User: What surface does this 77-residue minibinder cover on RecF, the DNA replication and repair protein of Trichlorobacter lovleyi?

Target: MFLKQVWLEQYRNIQKACIQPARHLTVLYGRNGQGKTNFLESLYLLGNARPFRAAKVPDLISHGSRSAAVRGLVLAAGVESTIVLHVENSTRRVTIDDKAVHRAADLHGKLAVVVFSPDDTAMVKLGPETRRRYLDRSLYASDAAFLSDYHTYYRILKQRNALLKTNQQAGLDLWTEQLATAGIRLMQHRQHYTSRLNQLLQQKYQQIAGEQEKVSVVYQPDVICTAEENGTELLLNVFRNQHEQDLRYKSTGRGPHRDDLLFSIGDRPLKSFGSQGQQRSFVLALKMAELDHLQETFGEMPLLLLDDIASELDRERMTNLLSYVRQREVQVLITTTDVTPFLPVLQQDSKLFRVEEGRLTYEGNGTP

Starting binder: DDDDYDFYSEDEALDYIAENGYDLALELHVKGKDKELKKYLKEVAKKDKKELKKIHKALNFFFGWFMSFDELMKEIE

In silico complex, binder last:
Amino acid sequence: MFLKQVWLEQYRNIQKACIQPARHLTVLYGRNGQGKTNFLESLYLLGNARPFRAAKVPDLISHGSRSAAVRGLVLAAGVESTIVLHVENSTRRVTIDDKAVHRAADLHGKLAVVVFSPDDTAMVKLGPETRRRYLDRSLYASDAAFLSDYHTYYRILKQRNALLKTNQQAGLDLWTEQLATAGIRLMQHRQHYTSRLNQLLQQKYQQIAGEQEKVSVVYQPDVICTAEENGTELLLNVFRNQHEQDLRYKSTGRGPHRDDLLFSIGDRPLKSFGSQGQQRSFVLALKMAELDHLQETFGEMPLLLLDDIASELDRERMTNLLSYVRQREVQVLITTTDVTPFLPVLQQDSKLFRVEEGRLTYEGNGTP
Amino acid sequence: DDDDYDFYSEDEALDYIAENGYDLALELHVKGKDKELKKYLKEVAKKDKKELKKIHKALNFFFGWFMSFDELMKEIE
Repeated sequence: MFLKQVWLEQYRNIQKACIQPARHLTVLYGRNGQGKTNFLESLYLLGNARPFRAAKVPDLISHGSRSAAVRGLVLAAGVESTIVLHVENSTRRVTIDDKAVHRAADLHGKLAVVVFSPDDTAMVKLGPETRRRYLDRSLYASDAAFLSDYHTYYRILKQRNALLKTNQQAGLDLWTEQLATAGIRLMQHRQHYTSRLNQLLQQKYQQIAGEQEKVSVVYQPDVICTAEENGTELLLNVFRNQHEQDLRYKSTGRGPHRDDLLFSIGDRPLKSFGSQGQQRSFVLALKMAELDHLQETFGEMPLLLLDDIASELDRERMTNLLSYVRQREVQVLITTTDVTPFLPVLQQDSKLFRVEEGRLTYEGNGTP
Repeated sequence: DDDDYDFYSEDEALDYIAENGYDLALELHVKGKDKELKKYLKEVAKKDKKELKKIHKALNFFFGWFMSFDELMKEIE
């Protein structure tokens, strides 16, 4: 996939921009808070119709404006298409070649995007919710059918929780049965995808870290039932056995909404036994495994966004990463405060942009 | 007033849908039952256009239903 051109109007602090990213390497540099991450977010928004940062819909619009727009010219499978996302008030609208797109499934795969940011490494140390969110967003990017199963589970969960909050026991059993059925589908998606990431992870870690450490990612369900033919019945029994606790606490205490991922290095938990450098290399390796999986899914290499990557990696790991993405002919956009680590890897087909107060200024390819 | 709220997360939107009885709209949408959804929303609009606006806002950002409210009104006519 190749993002040939992008236009922004009134997007966060970027009032107006028209940018032609390089085919392979585009570097955006400037001080923190100048708009670098906002620009990357707009590219993620084109592919996913949602930001990669937590935000309310109005937060995407420039102060003093009523609407924002992001437009991208995308080449995929030899076909050019124009994706436009409009944001107004608390709503958004998407078109492809001037035709309305009413469903996220119809946008899926038009521009596949993987993002790595400093916040991604934090999931190693934070609670299970952060790792679950990573897994589900990563799954959604590769599997449009997952979105329906994800929303079905969480819709049913919230209905059951609403009955628990009001101590309404009539109909509770029916919602509990639906929760188990939807829960098994969600868990099967997570198990299958995590197994695929784990198959790819070891090689990616070795390539990025330059080390032979054994690494793994394992799906850690709250309820162990997906490997069994009667998994739905097992999950349902767990929900029923929690009935009185769920009523007391006014929420559903067990199930897929409490699942986790186990990250390991040397057969030990990465959180406790991995250095900061090993944790960063692990998460990068996961992101590179996502790239491969998306390429397998769509038949084309995704766009790679690297937000503030120089602050996260030492020189050796940065060199390994940049060499890896160049060999794979990935379209990469990088943000940084310091351009110096990237000067040796800029080529004639690279592009360098300065970002200042929401303005992006082209500065050539950065070569002498 | 209360009609002009925004959601920070999908979790907030799900809570709102459950608390206000909008579950049928979300179910029909996620299952891709567009004919049934339009029929249901047409009946909602006949009773109270304000309720239709609340349903639209709840589904738009986090559940992949892309359109303005004005576009929705045209679709259910």

Model: It covers the target helix bearing H151, R155 and K158, the strand around R92, the stretch around R103 and a patch near V57. All structures and binding effects here are computed predictions, not experimental findings. Each variant is compared with the parent, the best design so far.

User: Is the D6→H variant predicted to be a tighter or looser binder?

Model: Loop residue D6 touches target K56 and P58 and hydrogen-bonds to S90. Predicted affinity roughly matches the parent, which stays. Histidine makes no lasting contact, suggesting those interactions are dispensable.

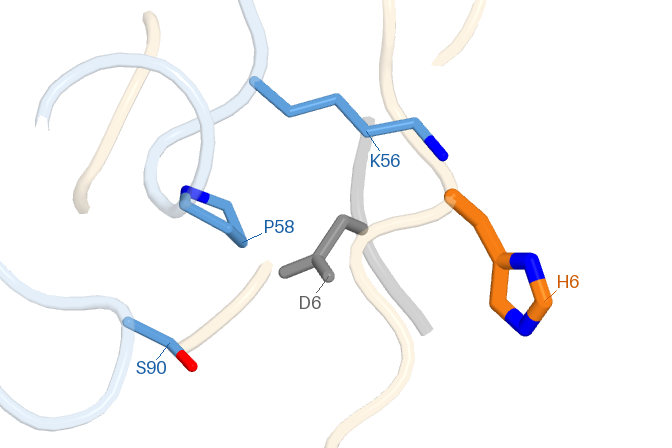
D6→H near target K56, P58 and S90, with the old side chain gray, the new one orange and target residues blue. Dashes in these pictures mark polar contacts in a single prediction; the text goes by what most predictions agree on, which may be fewer bonds.

User: After L14→V, is it predicted to bind more or less avidly?

Model: L14, in helix 1, rests against target Y154 and K158. The variant is predicted to bind less avidly. It cannot be placed reliably, but valine may be too short to reach them.

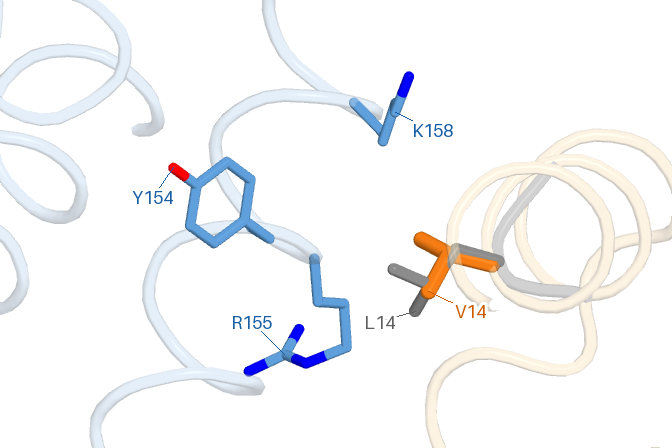
L14→V beside target Y154, R155 and K158.

User: Does modelled binding get better or worse with D34→E?

Model: D34, in helix 3, forms a salt bridge with target R103. Most likely neither, by the predictions, so the parent stays. Glutamate only grazes R103, though keeping the charge may suffice.

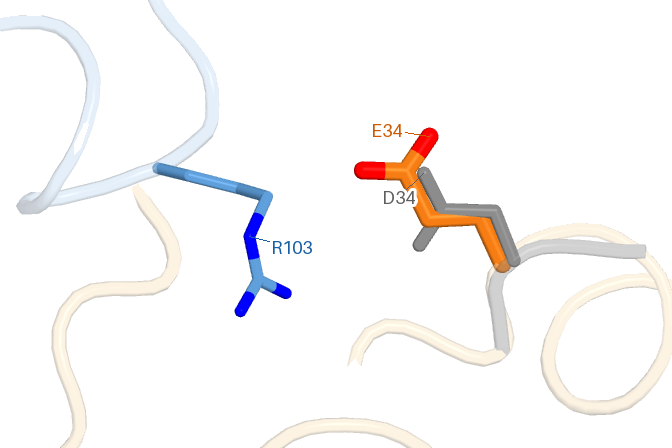
D34→E near target R103.

User: Is A18→Q expected to be tighter or looser?

Model: A18, in helix 1, lies against target K158. Modelled binding is looser. No dependable arrangement emerges; glutamine may be too bulky this close to the target helix.

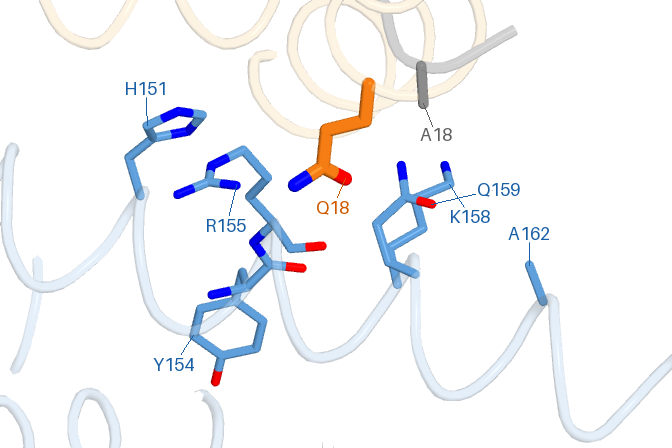
A18→Q with target K158, Q159 and A162.

User: Is L14→Y expected to bind more or less avidly?

Model: The parent still has leucine against target Y154 and K158. This variant is predicted to bind far more avidly and becomes the parent. Tyrosine keeps both contacts, adds R155 and hydrogen-bonds to H151. Among other shifts, binder E19 gains a salt bridge to target K165. Given valine's result, the site probably rewards reach and a broad packing surface.

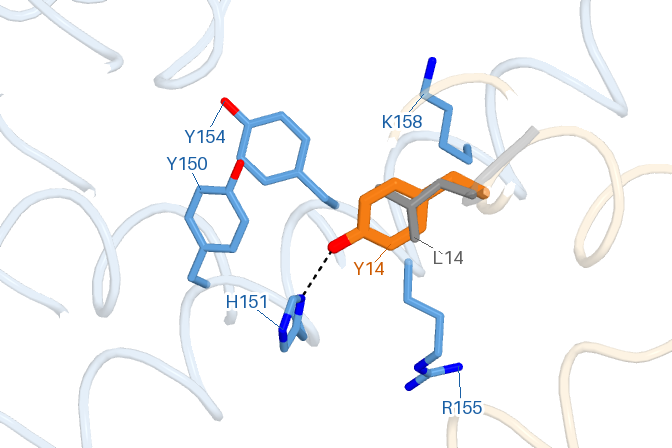
L14→Y among target H151, Y154, R155 and K158.

User: Is computed binding better or worse with D34→S?

Model: In this parent, D34 only brushes target R103. Worse, the predictions say. Serine holds no steady contact, and binder N60 stops packing against target R92. Since glutamate is tolerated, negative charge near R103 may matter even without close contact.

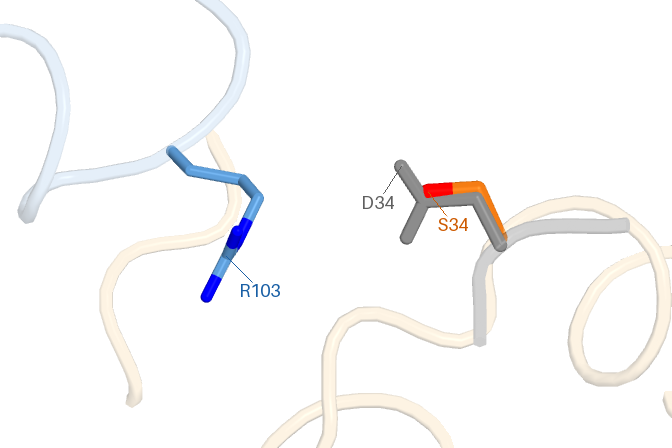
D34→S near target R103.

User: Is predicted binding tighter or looser with G32→D?

Model: Loop residue G32 lies just within reach of target R103. Predicted binding is far looser. Aspartate packs against R103 and forms a salt bridge, so its contacts don't explain the loss. Perhaps the loop needs a backbone shape that glycine adopts more easily.

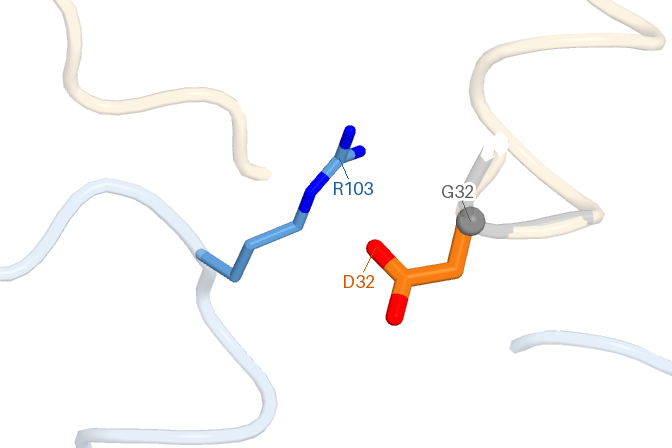
G32→D near target R103.

User: After M67→G, is predicted binding more or less avid?

Model: Loop residue M67 leans on target H102. Much less avid, as modelled. Glycine gains a backbone hydrogen bond to target R92 but gives up the H102 packing, and binder E19 loses its bridge to target K165. Removing the side chain may leave the loop too flexible.

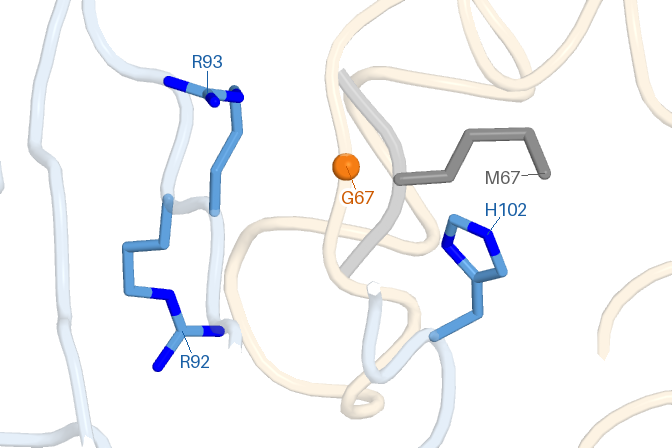
M67→G with target R92, R93 and H102.

User: Does modelled binding get worse or better with L26→A?

Model: L26, in helix 2, packs against target R155. Binding is expected to be far worse. Alanine makes no persistent contact, probably because it cannot reach the hydrocarbon stem of that arginine.

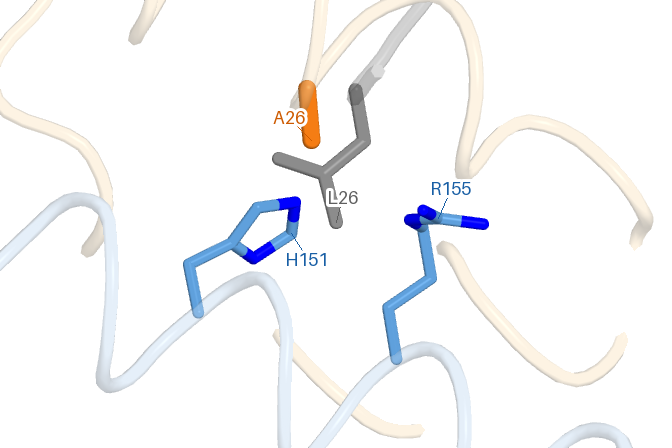
L26→A beside target H151 and R155.

User: Is M67→I predicted to be tighter or looser?

Model: The parent's methionine again starts against target H102. The variant is computed to be tighter and becomes the parent. Isoleucine only skims H102, and binder E10 loses a salt bridge to target R50, so contacts don't account for the gain. A branched side chain might steady a loop that glycine slackens.

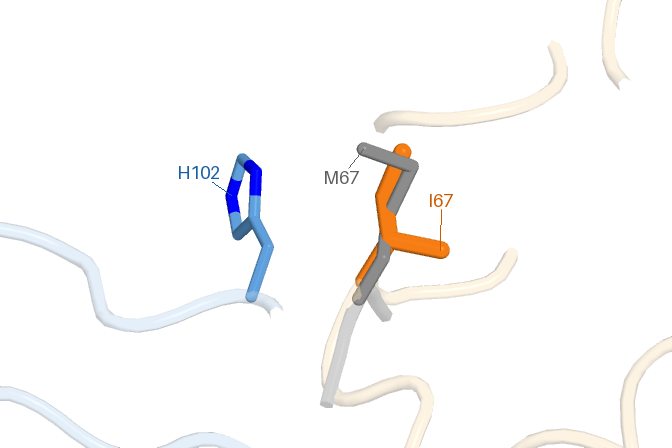
M67→I beside target H102.

User: Is F66→E expected to bind more or less avidly?

Model: Loop residue F66 nestles among target A49, R92, V94 and V101 through A104, with a backbone hydrogen bond to H102. Far less avidly, the predictions indicate. There is no trustworthy bound structure, but burying a charge in this largely nonpolar pocket is probably costly.

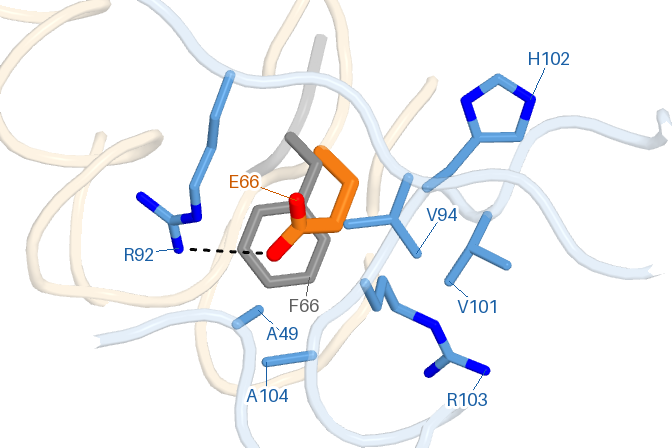
F66→E among target A49, R92, V94 and V101 through A104.

User: Is computed binding better or worse with N60→K?

Model: N60, in helix 4, touches target T91 and R92, hydrogen-bonding to R92 through both backbone and side chain. Predicted binding is much worse. The variant's placement is uncertain. Lysine likely cannot copy the amide's bond to the target backbone, and it brings positive charge near an arginine.

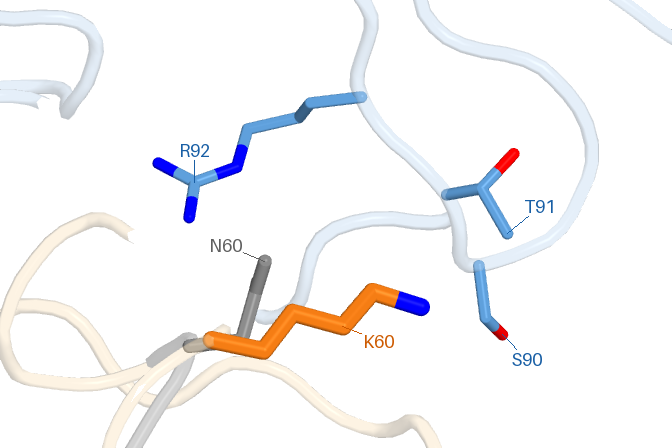
N60→K beside target S90, T91 and R92.

User: Is F62→M predicted to be a tighter or looser binder?

Model: F62, in helix 4, makes only glancing contact with target R92 and H151. Far looser, as modelled. Methionine grazes the same residues plus R50, which explains little. The ring may instead support the binder's own fold.

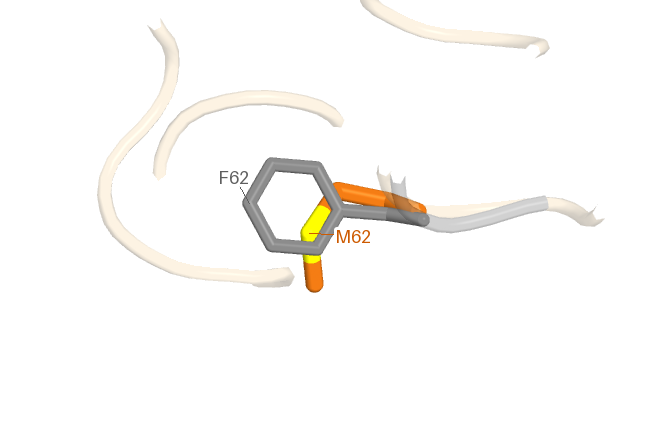
F62→M, with no target residue close enough to be drawn.

User: After D11→N, is modelled binding more or less avid?

Model: D11, in helix 1, forms a salt bridge with target K158. Apparently neither; predicted binding looks unchanged, and the parent stays. Asparagine scarcely reaches K158, but binder D15 also pairs with that lysine and may compensate.

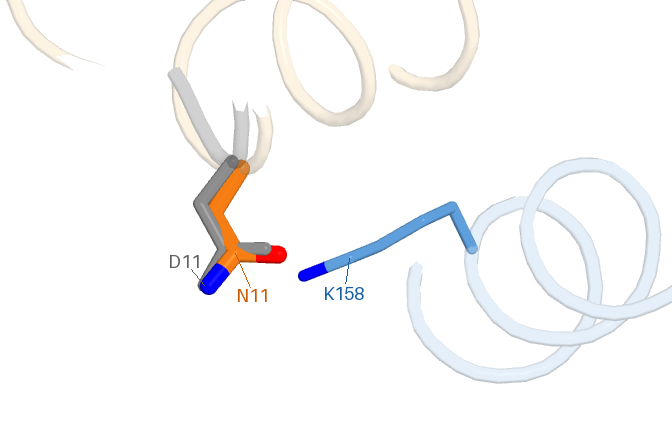
D11→N near target K158.

User: Is binding expected to get better or worse with E27→L?

Model: E27, in helix 2, lies against target R155. Far worse, by the predictions. Leucine hardly meets R155, binder Y14 trades its hydrogen bond to target H151 for bonds to the target backbone, and binder D11 loses its bridge to target K158. Removing an acid beside R155 may unsettle this whole patch.

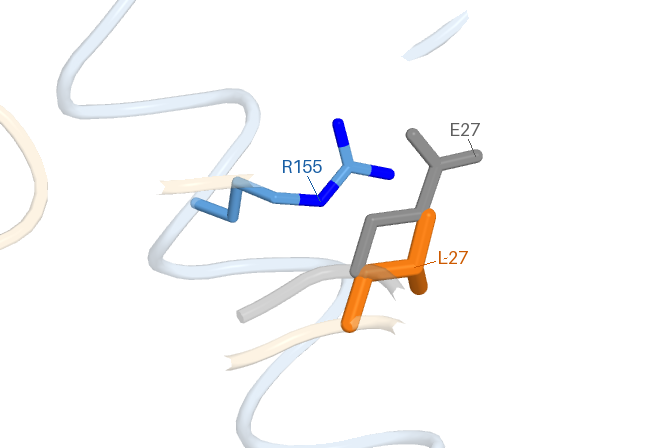
E27→L beside target R155.

User: Is F61→W computed to be tighter or looser?

Model: F61, in helix 4, touches target V57, and its backbone hydrogen-bonds to R92. Predicted binding is tighter, and the mutation is kept. Tryptophan retains both interactions and adds packing against target P51, L60 and R92, while binder F66 gains target L107. The larger ring probably fills this hydrophobic hollow more completely.

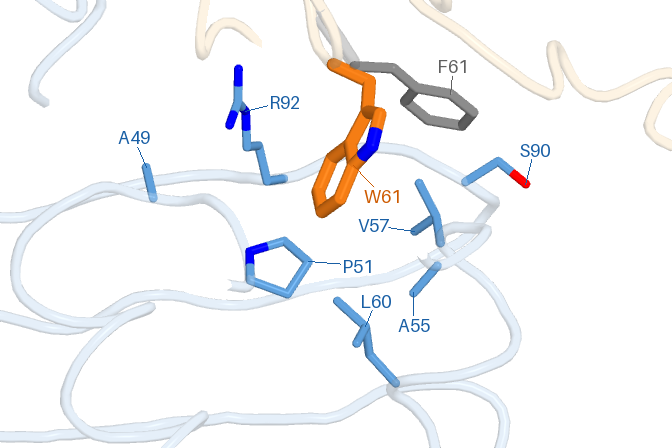
F61→W among target P51, V57, L60 and R92.

User: Which design is best overall?

Model: The one carrying L14→Y, M67→I and F61→W, which is predicted to bind far better than the start, with a confidently modelled interface.

Final binder: DDDDYDFYSEDEAYDYIAENGYDLALELHVKGKDKELKKYLKEVAKKDKKELKKIHKALNWFFGWFISFDELMKEIE

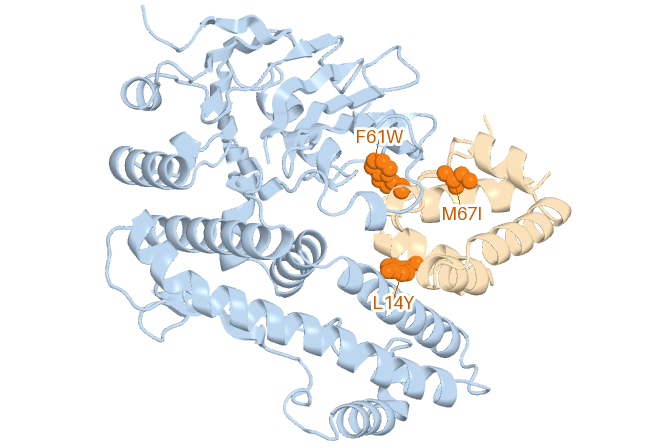
The whole final complex, target pale blue and binder pale orange, with the side chains of binder Y14, W61 and I67 as orange spheres.

User: What does this target want from a binder?

Model: The predictions favor aromatic side chains at three binder positions: Y14 against the target helix from H151 to K158, W61 beside target P51, V57 and L60, and F66 in the pocket by target V94. They also favor N60's amide at target R92, leucine and glutamate at binder 26 and 27 against target R155, and an acid at 34 near target R103. Binder G32, F62 and I67 are preferred despite little target contact, perhaps for shaping the binder, whereas D6 and D11 each tolerate the substitution tried.

They disfavor shrinking binder positions 14, 26 or 67, putting glutamine in place of the small A18, and introducing the charges tried at 32, 60 and 66. Even on this basic surface, a new salt bridge does not guarantee better predicted binding.